# Nanobody design against an AsnC/Lrp ligand binding domain

The target is the transcription regulator AsnC/Lrp ligand binding domain-containing protein from unclassified Theionarchaea.

Target sequence: MHYELIAQCDPTERQHVIQEIEMSGGIIRDILEDQDKLLLFIEYNEYTQKKVHLLETLNNLVAQLGDAFTFPVPTA

Starting nanobody, numbered sequentially along the chain: QVQLQESGGGLVQPGGSLRLSCSASGSISNFDFMGWYRQALGKQRELVANIFNDGRRAYIDSVKGRFTISRDNAKNMVYLQMNSLKPEDTAVYFCNARKFEGGIIDYDDQYWGQGTQVTVSS

This is the structural model for those sequences.
């Protein structure tokens, strides 16, 4: 199964956030800009990556960074 | 199920404009994400622009200020207005539609068009 996750971060946290995601086995497929924020499109493949570890990392980033990092991204 | 079909591609000179259209066979109002991807020869497909159901839009840096994505839910259409085109924009452009579930998308549970070629050349 292949999944994609979408997160949002302040540009000032870009390097830290990308580093944590990649260390967890997430693959950054796309980075888009929405005004002041970055949208990060993160792929994982359950055959080659640990889904639970990536989700734990994203949740830890939410707790660490507050308003500077959002997951899941609101759509409405 | 929805079927997507792109149109509006073609050959243009640098600095020119094109408007791509994506026609959906059904309602797009239930898709939280509509996007335009592109794939240049020998490269991986990349997301160029997206529009969420709440109207927020995002773009890759290289097209900001030149491209505008929009959606018309009443007509089941998504558009990409492409201005100030550069040779680097040459690619096949694909329309994409997705539904979110808690910020997670099953890669197999999204919809793609067949693509439309854009060529920017002297």
């Amino acid at each position: 199964m292949h999944y994609e996750l979408i997160a949002q971060c302040d540009p000032t946290e870009r390097q830290h956030v990308i580093q944590e995601i990649e260390m967890s086995g997430g693959i950054i497929r796309d980075i888009l800009e929405d005004q002041d924020k970055l949208l990060l499109f993160i792929e994982y493949n359950e055959y080659t990556q640990k889904k639970v570890h990536l989700l734990e990392t994203l949740n830890n980033l939410v707790a660490q960074l507050g308003d500077a990092f959002t997951f899941p991204v609101p759509t409405a | 199920q929805v079927q997507l079909q792109e149109s509006g591609g073609g050959l243009v000179q640098p600095g020119g404009s094109l408007r791509l259209s994506c026609s959906a066979s059904g309602s797009i109002s239930n898709f939280d994400f509509m996007g335009w991807y592109r794939q240049a020869l020998g490269k991986q497909r990349e997301l160029v622009a997206n529009i969420f159901n709440d109207g927020r839009r995002a773009y890759i840096d290289s097209v900001k200020g030149r491209f505008t994505i929009s959606r018309d839910n009443a007509k089941n259409m998504v558009y990409l207005q492409m201005n100030s085109l550069k040779p680097e924009d040459t690619a096949v452009y694909f329309c994409n539609a997705r539904k979110f579930e808690g910020g997670i998308i099953d890669y197999d549970d999204q919809y793609w068009g067949q693509g439309t070629q854009v060529t920017v050349s002297s």

All structures and outcomes described here come from a structural model and are plausible predictions that have not been checked by experiment.

## Mutant 1: F100Y

F100, in the binder's CDR3, rests against target I6 and T75, and the substitution adds a hydroxyl to its ring. Predicted affinity is essentially unchanged, so the starting design remains the template, the design on which the next mutant is built. The tyrosine keeps both contacts, reaches target V73 and hydrogen bonds to the backbone of I6 and V73. These bonds may only repay the cost of taking the hydroxyl out of water.

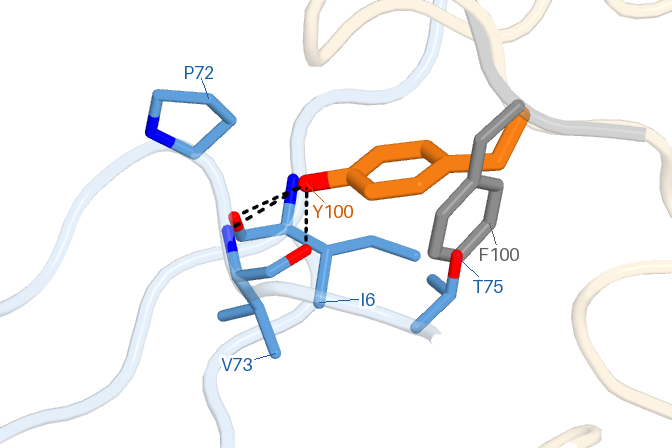
F100Y, with the old side chain in gray, the new one in orange and target I6, P72, V73 and T75 in blue. Each close-up shows one of several predicted models, with close polar atoms joined by dashes; the text follows the consensus of the predictions, so the two can differ.

## Mutant 2: Y107R

Arginine replaces Y107 of CDR3, which lies against target H2 and E4 and shares a backbone hydrogen bond with H2. The mutant scores far below the template and is dropped. The model cannot place it on the target reliably, so there are no contacts from which to explain the loss.

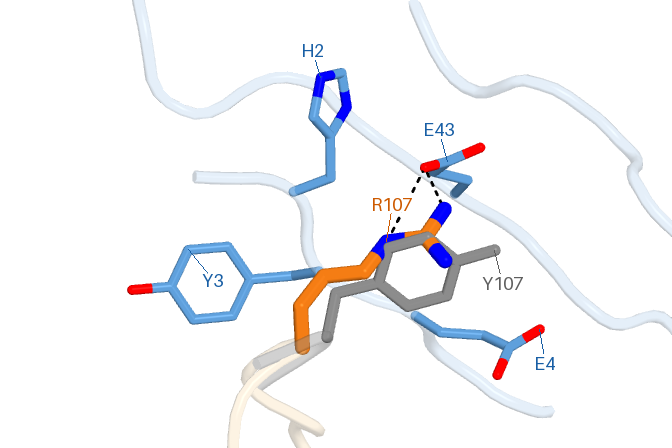
Y107R beside target H2, Y3, E4 and E43.

## Mutant 3: N50G/F100Y

N50 in CDR2, which touches target L32, loses its side chain, while binder F100, against target I6 and T75, again becomes tyrosine. Predicted affinity increases, and this mutant becomes the template.

G50 has little contact with L32, and Y100 keeps the partners of the phenylalanine. Binder R56 trades its hydrogen bond to the target P74 backbone for one to Q8 and settles against D34, while binder A58 and I60 lose touch with target L39 and L32, respectively. Since F100Y alone is neutral, the glycine probably matters, perhaps by letting CDR2 sit differently, although it may need the tyrosine to do so.

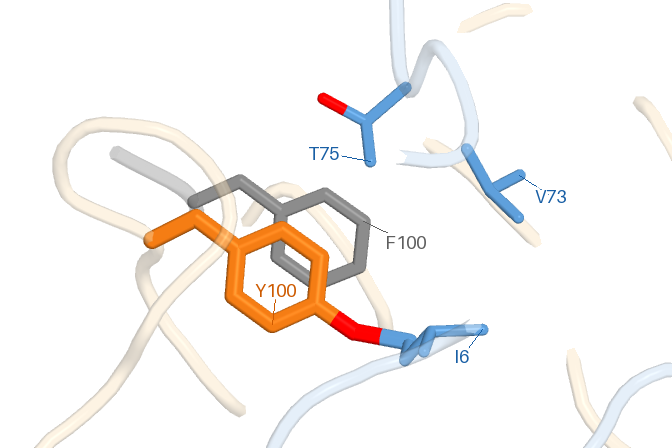
The F100Y substitution with target I6, V73 and T75.

## Mutant 4: Y100F/G103H

In CDR3, Y100, which contacts target I6 and T75, reverts to phenylalanine, and histidine replaces G103, which only grazes target E4, L5, I6 and P72. The pair scores level with the template and is not kept. F100 holds the same contacts and H103 leans on P72, but binder D32 comes away from target T75. The substitutions could each be neutral, or their effects could cancel.

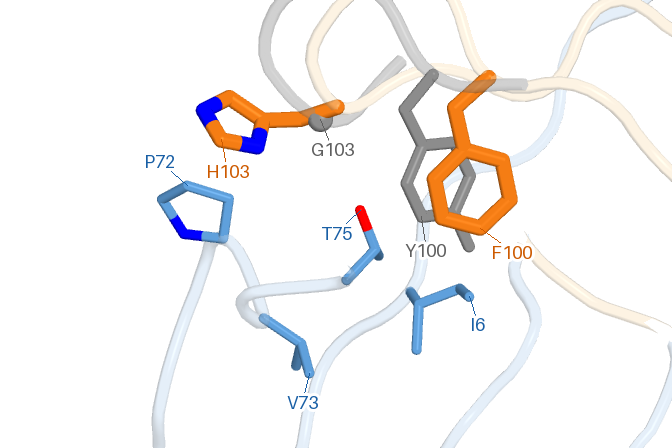
Y100F/G103H among target I6, P72, V73 and T75.

## Mutant 5: D32N

D32 in CDR1 touches target T75 and hydrogen bonds to it. Asparagine has nearly the same shape without the charge. The mutant scores above the template and takes its place.

N32 keeps both interactions with T75, and the only other change is that binder D106 draws back from target Y3. With no contact gained, a likely reason is that a neutral amide is easier to bury than a carboxylate, especially against an acidic target.

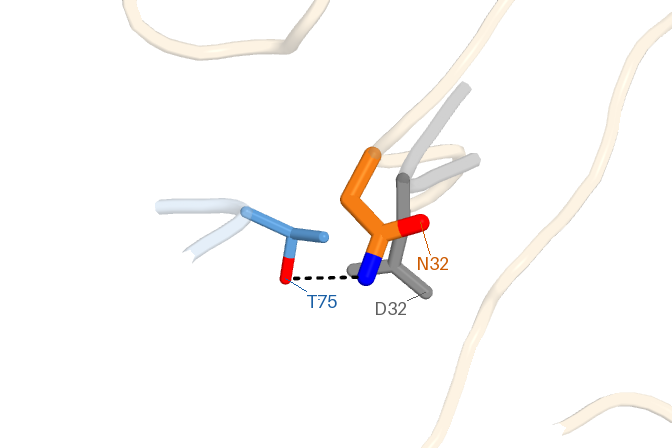
D32N next to target T75.

## Mutant 6: Y100L

Binder Y100, which in this template sits on target I6, is changed to leucine. Predicted affinity decreases sharply, and the tyrosine stays. The leucine loses I6 and only brushes target T75, while binder K64 no longer lies against target E33. The shorter, branched side chain probably fills this space less well than a flat ring.

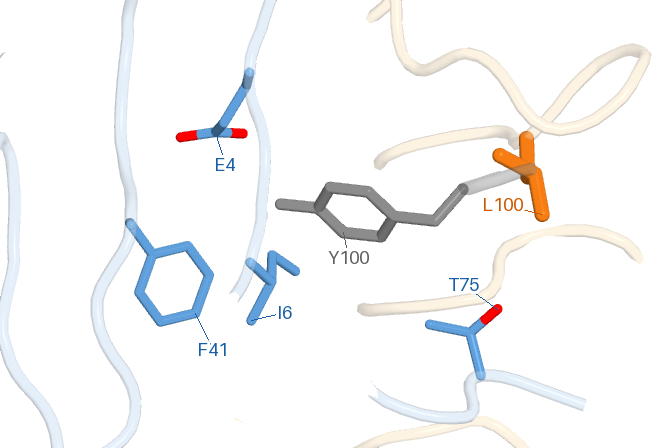
Y100L with target E4, I6, F41 and T75.

## Mutant 7: D54E/R56I

Both substitutions are in CDR2. D54 makes only marginal contact with target T75 and A76, whereas R56 forms a salt bridge with target D34, hydrogen bonds to Q8 and lies along D34 and L39. This mutant scores far below the template and is discarded.

E54 reaches T75, but I56 retains only a faint contact with D34, and binder N32 loses its hydrogen bond to T75. Removal of the arginine's polar interactions is the likeliest cause, though neither substitution is tested alone.

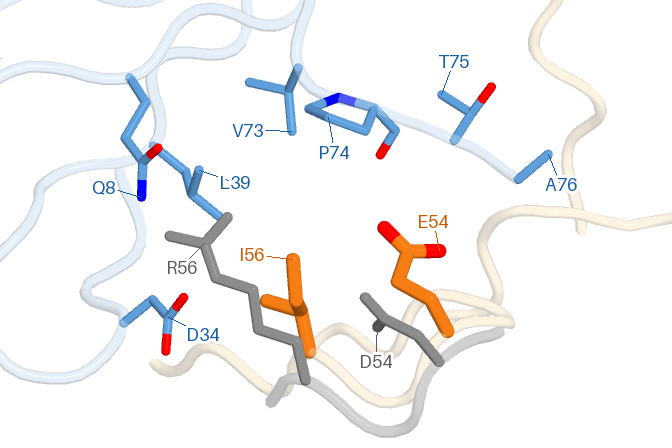
D54E/R56I with target Q8, D34, L39 and V73 through A76.

## Mutant 8: Y100F

This substitution removes just the hydroxyl from binder Y100, whose side chain meets target I6. The result is a large decrease in predicted affinity, so the template is unchanged.

F100 still touches I6 and adds target E4, and binder D106 regains target Y3, so the contacts do not account for the drop. The two rings are interchangeable in mutant 1, which suggests that the value of the hydroxyl depends on the rest of the binder, now carrying G50 and N32.

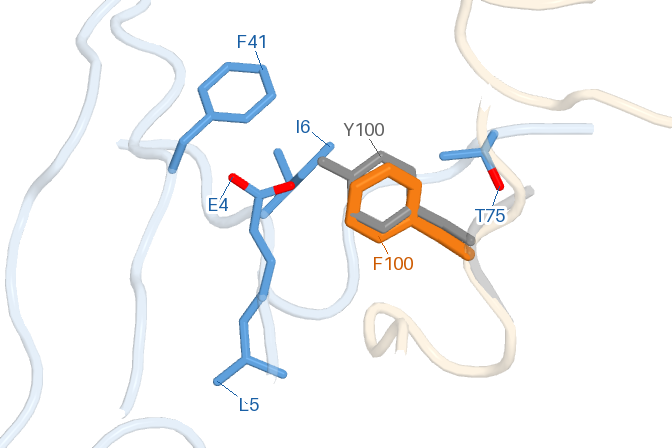
Y100F near target E4, L5, I6, F41 and T75.

## Mutant 9: F33W/Y100L

F33 in CDR1, which contacts target F41, grows to tryptophan, and binder Y100, on target I6, becomes leucine. Together they score far below the template, and neither is carried forward.

W33 touches target L32 as well as F41, and L100 reaches I6 and T75. Binder R56, I60 and I105 gain contacts, but N32 and L47 lose their hydrogen bonds to target T75 and D30, and binder F52 leaves target I6. Y100L is already very costly alone, so the effect of the tryptophan cannot be judged.

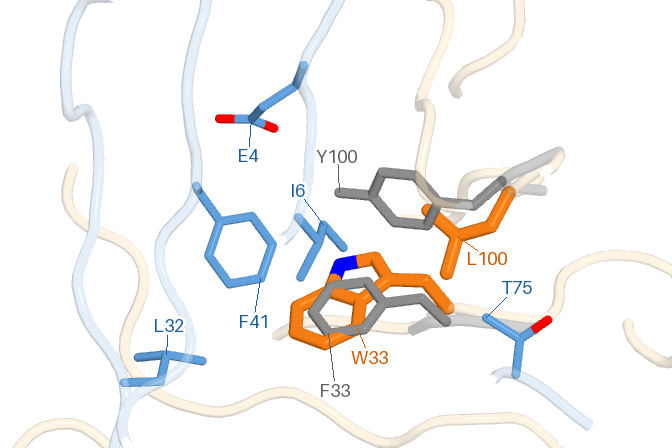
F33W/Y100L with target E4, I6, L32, F41 and T75.

## Mutant 10: D54Y

Tyrosine replaces D54 of CDR2, which is only just within reach of target T75 and A76. Predicted affinity holds steady, and the template keeps its aspartate. The ring makes fuller contact with both residues, but they form the very end of the target chain, where extra packing may be worth little.

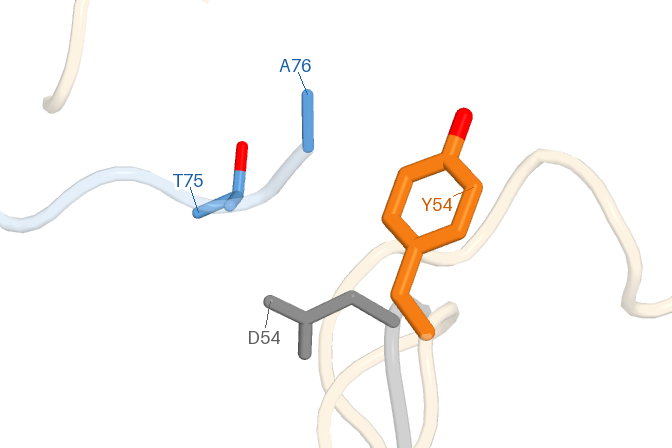
D54Y beside target T75 and A76.

## Mutant 11: Y107R

Y107R is now made on the template carrying D32N/N50G/F100Y, where binder Y107 touches target H2 and pairs with its backbone. Predicted affinity increases, making this mutant the new template.

R107 preserves the backbone bond, extends along target H2, Y3, E4 and E43, and forms salt bridges with both glutamates. These presumably outweigh the nearby positive charge of target R29 and the packing lost by binder K64 and I105. The same substitution fares very badly in mutant 2, so its benefit appears to depend on one or more of the substitutions adopted since.

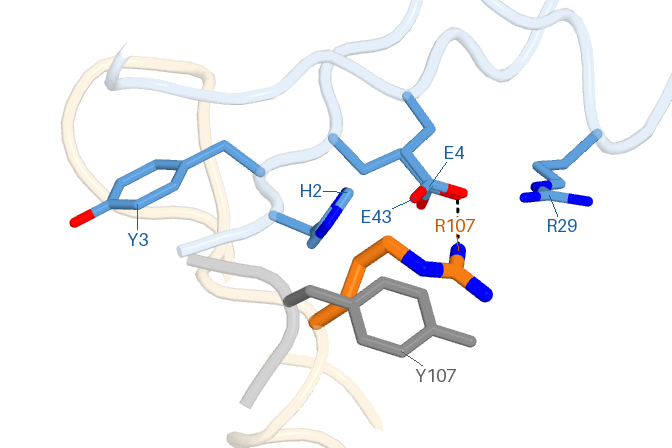
Y107R among target H2, Y3, E4, R29 and E43.

## Mutant 12: G103V

G103 in CDR3, lying loosely beside target E4, L5, I6 and P72, becomes valine. The mutant scores far below the template and is set aside. V103 meets target F71, and binder K64, I104 and I105 gain contacts, but binder N32 loses both its packing and its hydrogen bond with target T75. A β-branched residue may restrict the loop's backbone and shift the binder away from T75.

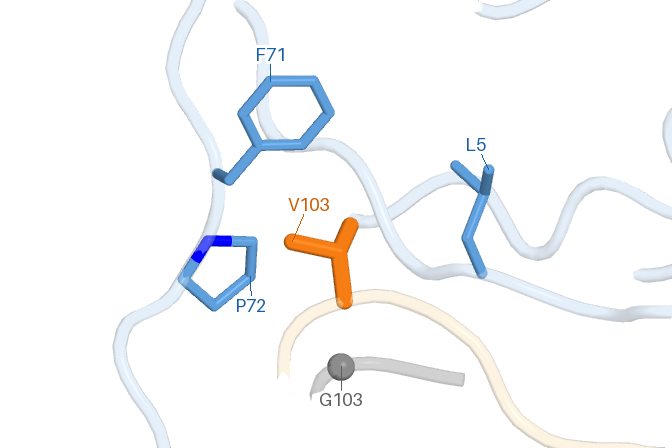
G103V with target L5, F71 and P72.

## Mutant 13: A58E

Glutamate replaces A58 of CDR2, whose small side chain sits against target L32 and D34. Predicted affinity decreases steeply, and the alanine is retained. No dependable model of the complex emerges, so the reason can only be guessed from the template: a longer, negative side chain would probably crowd L32 and repel D34.

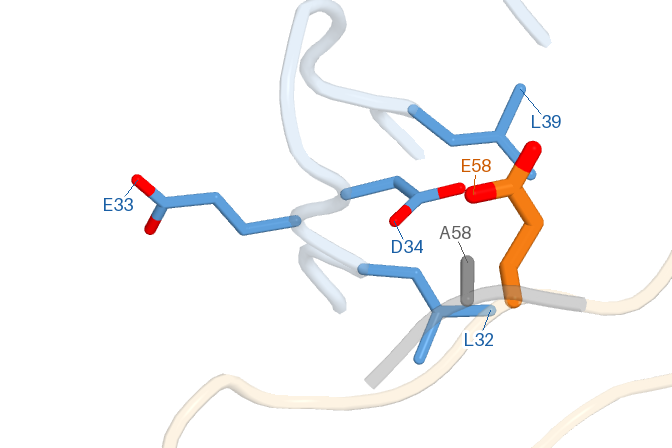
A58E near target L32, E33, D34 and L39.

## Mutant 14: Y100L/G103T

Binder Y100, which now hydrogen bonds to target E4 besides touching I6 and T75, becomes leucine. Binder G103, skirting target E4 to I6 and P72, becomes threonine. The double mutant scores far below the template and is not adopted.

L100 keeps only T75, T103 rests on P72, and binder N32 no longer packs against T75. The loss is consistent with the other leucine mutants and with the β-branched valine at 103, but it cannot be divided between the two substitutions.

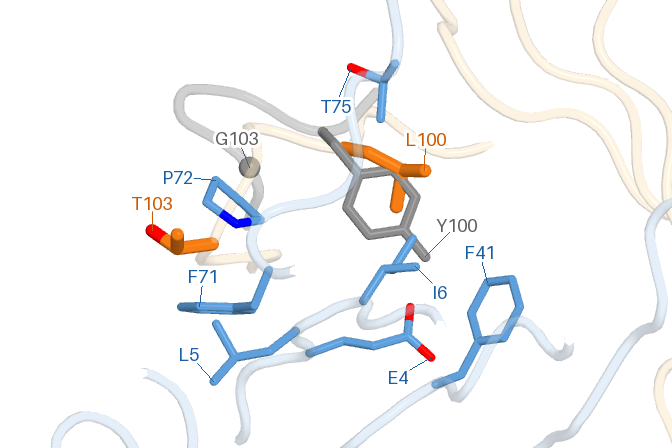
Y100L/G103T with target E4, L5, I6, F41, F71, P72 and T75.

## Mutant 15: D106F

D106 in CDR3 hardly engages the nearby target M1, H2 and Y3. With phenylalanine in its place, predicted affinity decreases, and the template stands. The ring does lie against M1 and Y3, and binder K64 and I105 regain contacts, but the neighboring R107 loses its packing against target E4. The bulky ring may disturb the arginine enough to outweigh what it adds.

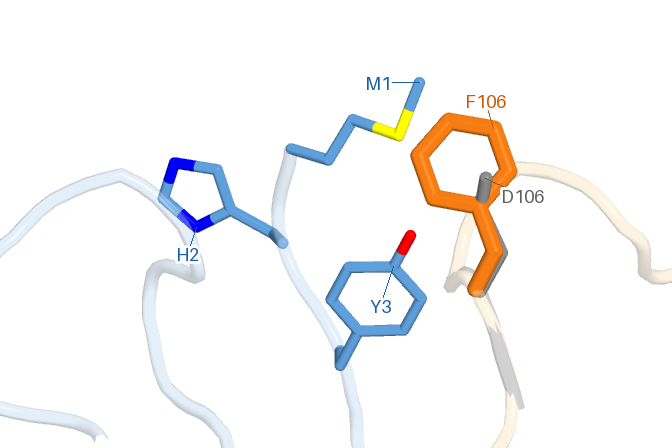
D106F beside target M1, H2 and Y3.

## Mutant 16: F33I

Isoleucine replaces F33 of CDR1, the aromatic partner of target F41. This mutant scores far below the template, so F33 stays. I33 makes only glancing contact with target I6 and F41, and the adjacent binder N32 loses its hydrogen bond to target T75. The reach and flat face of the ring seem necessary to meet F41.

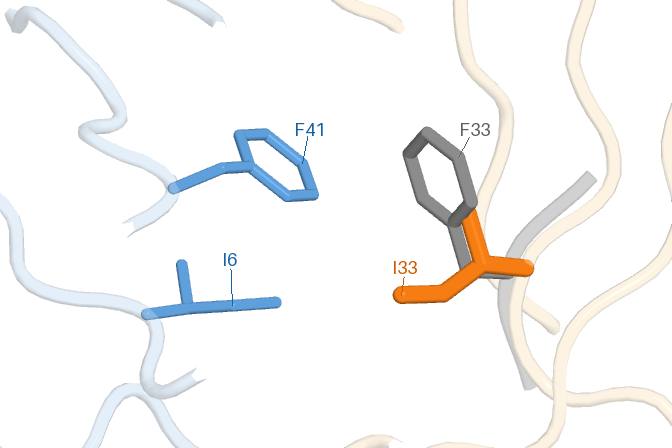
F33I with target I6 and F41.

## Mutant 17: G103P

Binder G103, in light contact with target E4, L5, I6 and P72, is changed to proline. A large decrease in predicted affinity follows, and the glycine is kept. P103 sits against P72 and binder I105 regains target E4, but the hydrogen bond from binder N32 to target T75 is lost.

Proline, valine and threonine all limit backbone conformation, whereas the larger histidine is tolerated alongside Y100F on an earlier template. Backbone freedom may therefore matter more here than size.

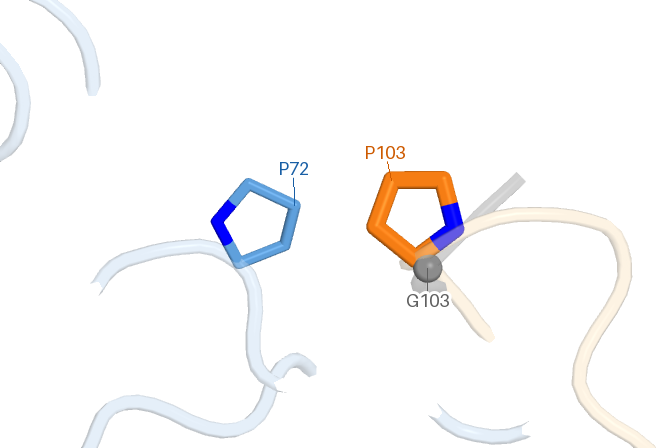
G103P next to target P72.

## Mutant 18: D106Q

Glutamine, longer and uncharged, replaces binder D106 at the fringe of target M1, H2 and Y3. The mutant scores about the same as the template and is not carried forward. Q106 contacts M1 and Y3, as the phenylalanine does in mutant 15. Neither helps, which suggests that covering this end of the target from position 106 offers little.

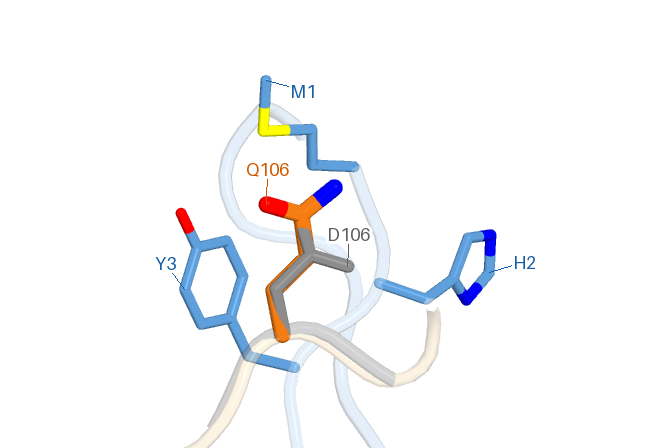
D106Q beside target M1, H2 and Y3.

## The final design

The best design is mutant 11, which carries D32N/N50G/F100Y/Y107R. It scores far above the starting nanobody, and its interface is predicted with confidence.

Final sequence: QVQLQESGGGLVQPGGSLRLSCSASGSISNFNFMGWYRQALGKQRELVAGIFNDGRRAYIDSVKGRFTISRDNAKNMVYLQMNSLKPEDTAVYFCNARKYEGGIIDRDDQYWGQGTQVTVSS

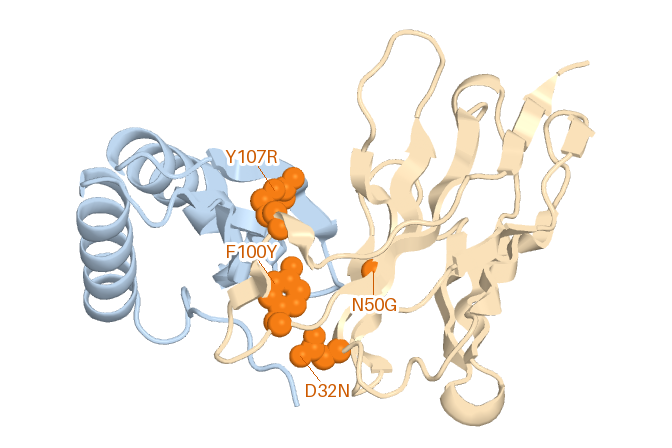
The whole final complex, with the target in pale blue, the binder in pale orange and the side chains that differ from the start as orange spheres.

## What this target wants from a binder

The predictions favor a binder that covers the hydrophobic face of the target's strands and pairs with their exposed backbone. Binder F33 and L47 meet target F41, L47 and A58 cover target L32, and F52 and Y100 lie over target I6 and T75. Backbone hydrogen bonds join binder Y59, I105 and R107 to target E33, E4 and H2, respectively. Phenylalanine is favored over isoleucine at binder position 33, and tyrosine is preferred at 100 once G50 and N32 are present.

Around this patch the target is acidic, and the models favor positive or neutral partners. Binder R56 pairs with target D34, K64 with target E33, R98 with target E4, and R107 with target E4 and E43, although arginine at 107 helps only on the later template. A neutral amide suits binder position 32, and the best design has small residues at 50, 58 and 103.

The predictions argue against glutamate at binder position 58, leucine at 100, proline or β-branched residues at 103, phenylalanine at 106 and, probably, the removal of R56. Many of the poorest mutants also loosen the contact between binder N32 and target T75, so it appears worth preserving. Extra contact with the ends of the target chain, from binder positions 54 or 106, brings no predicted gain.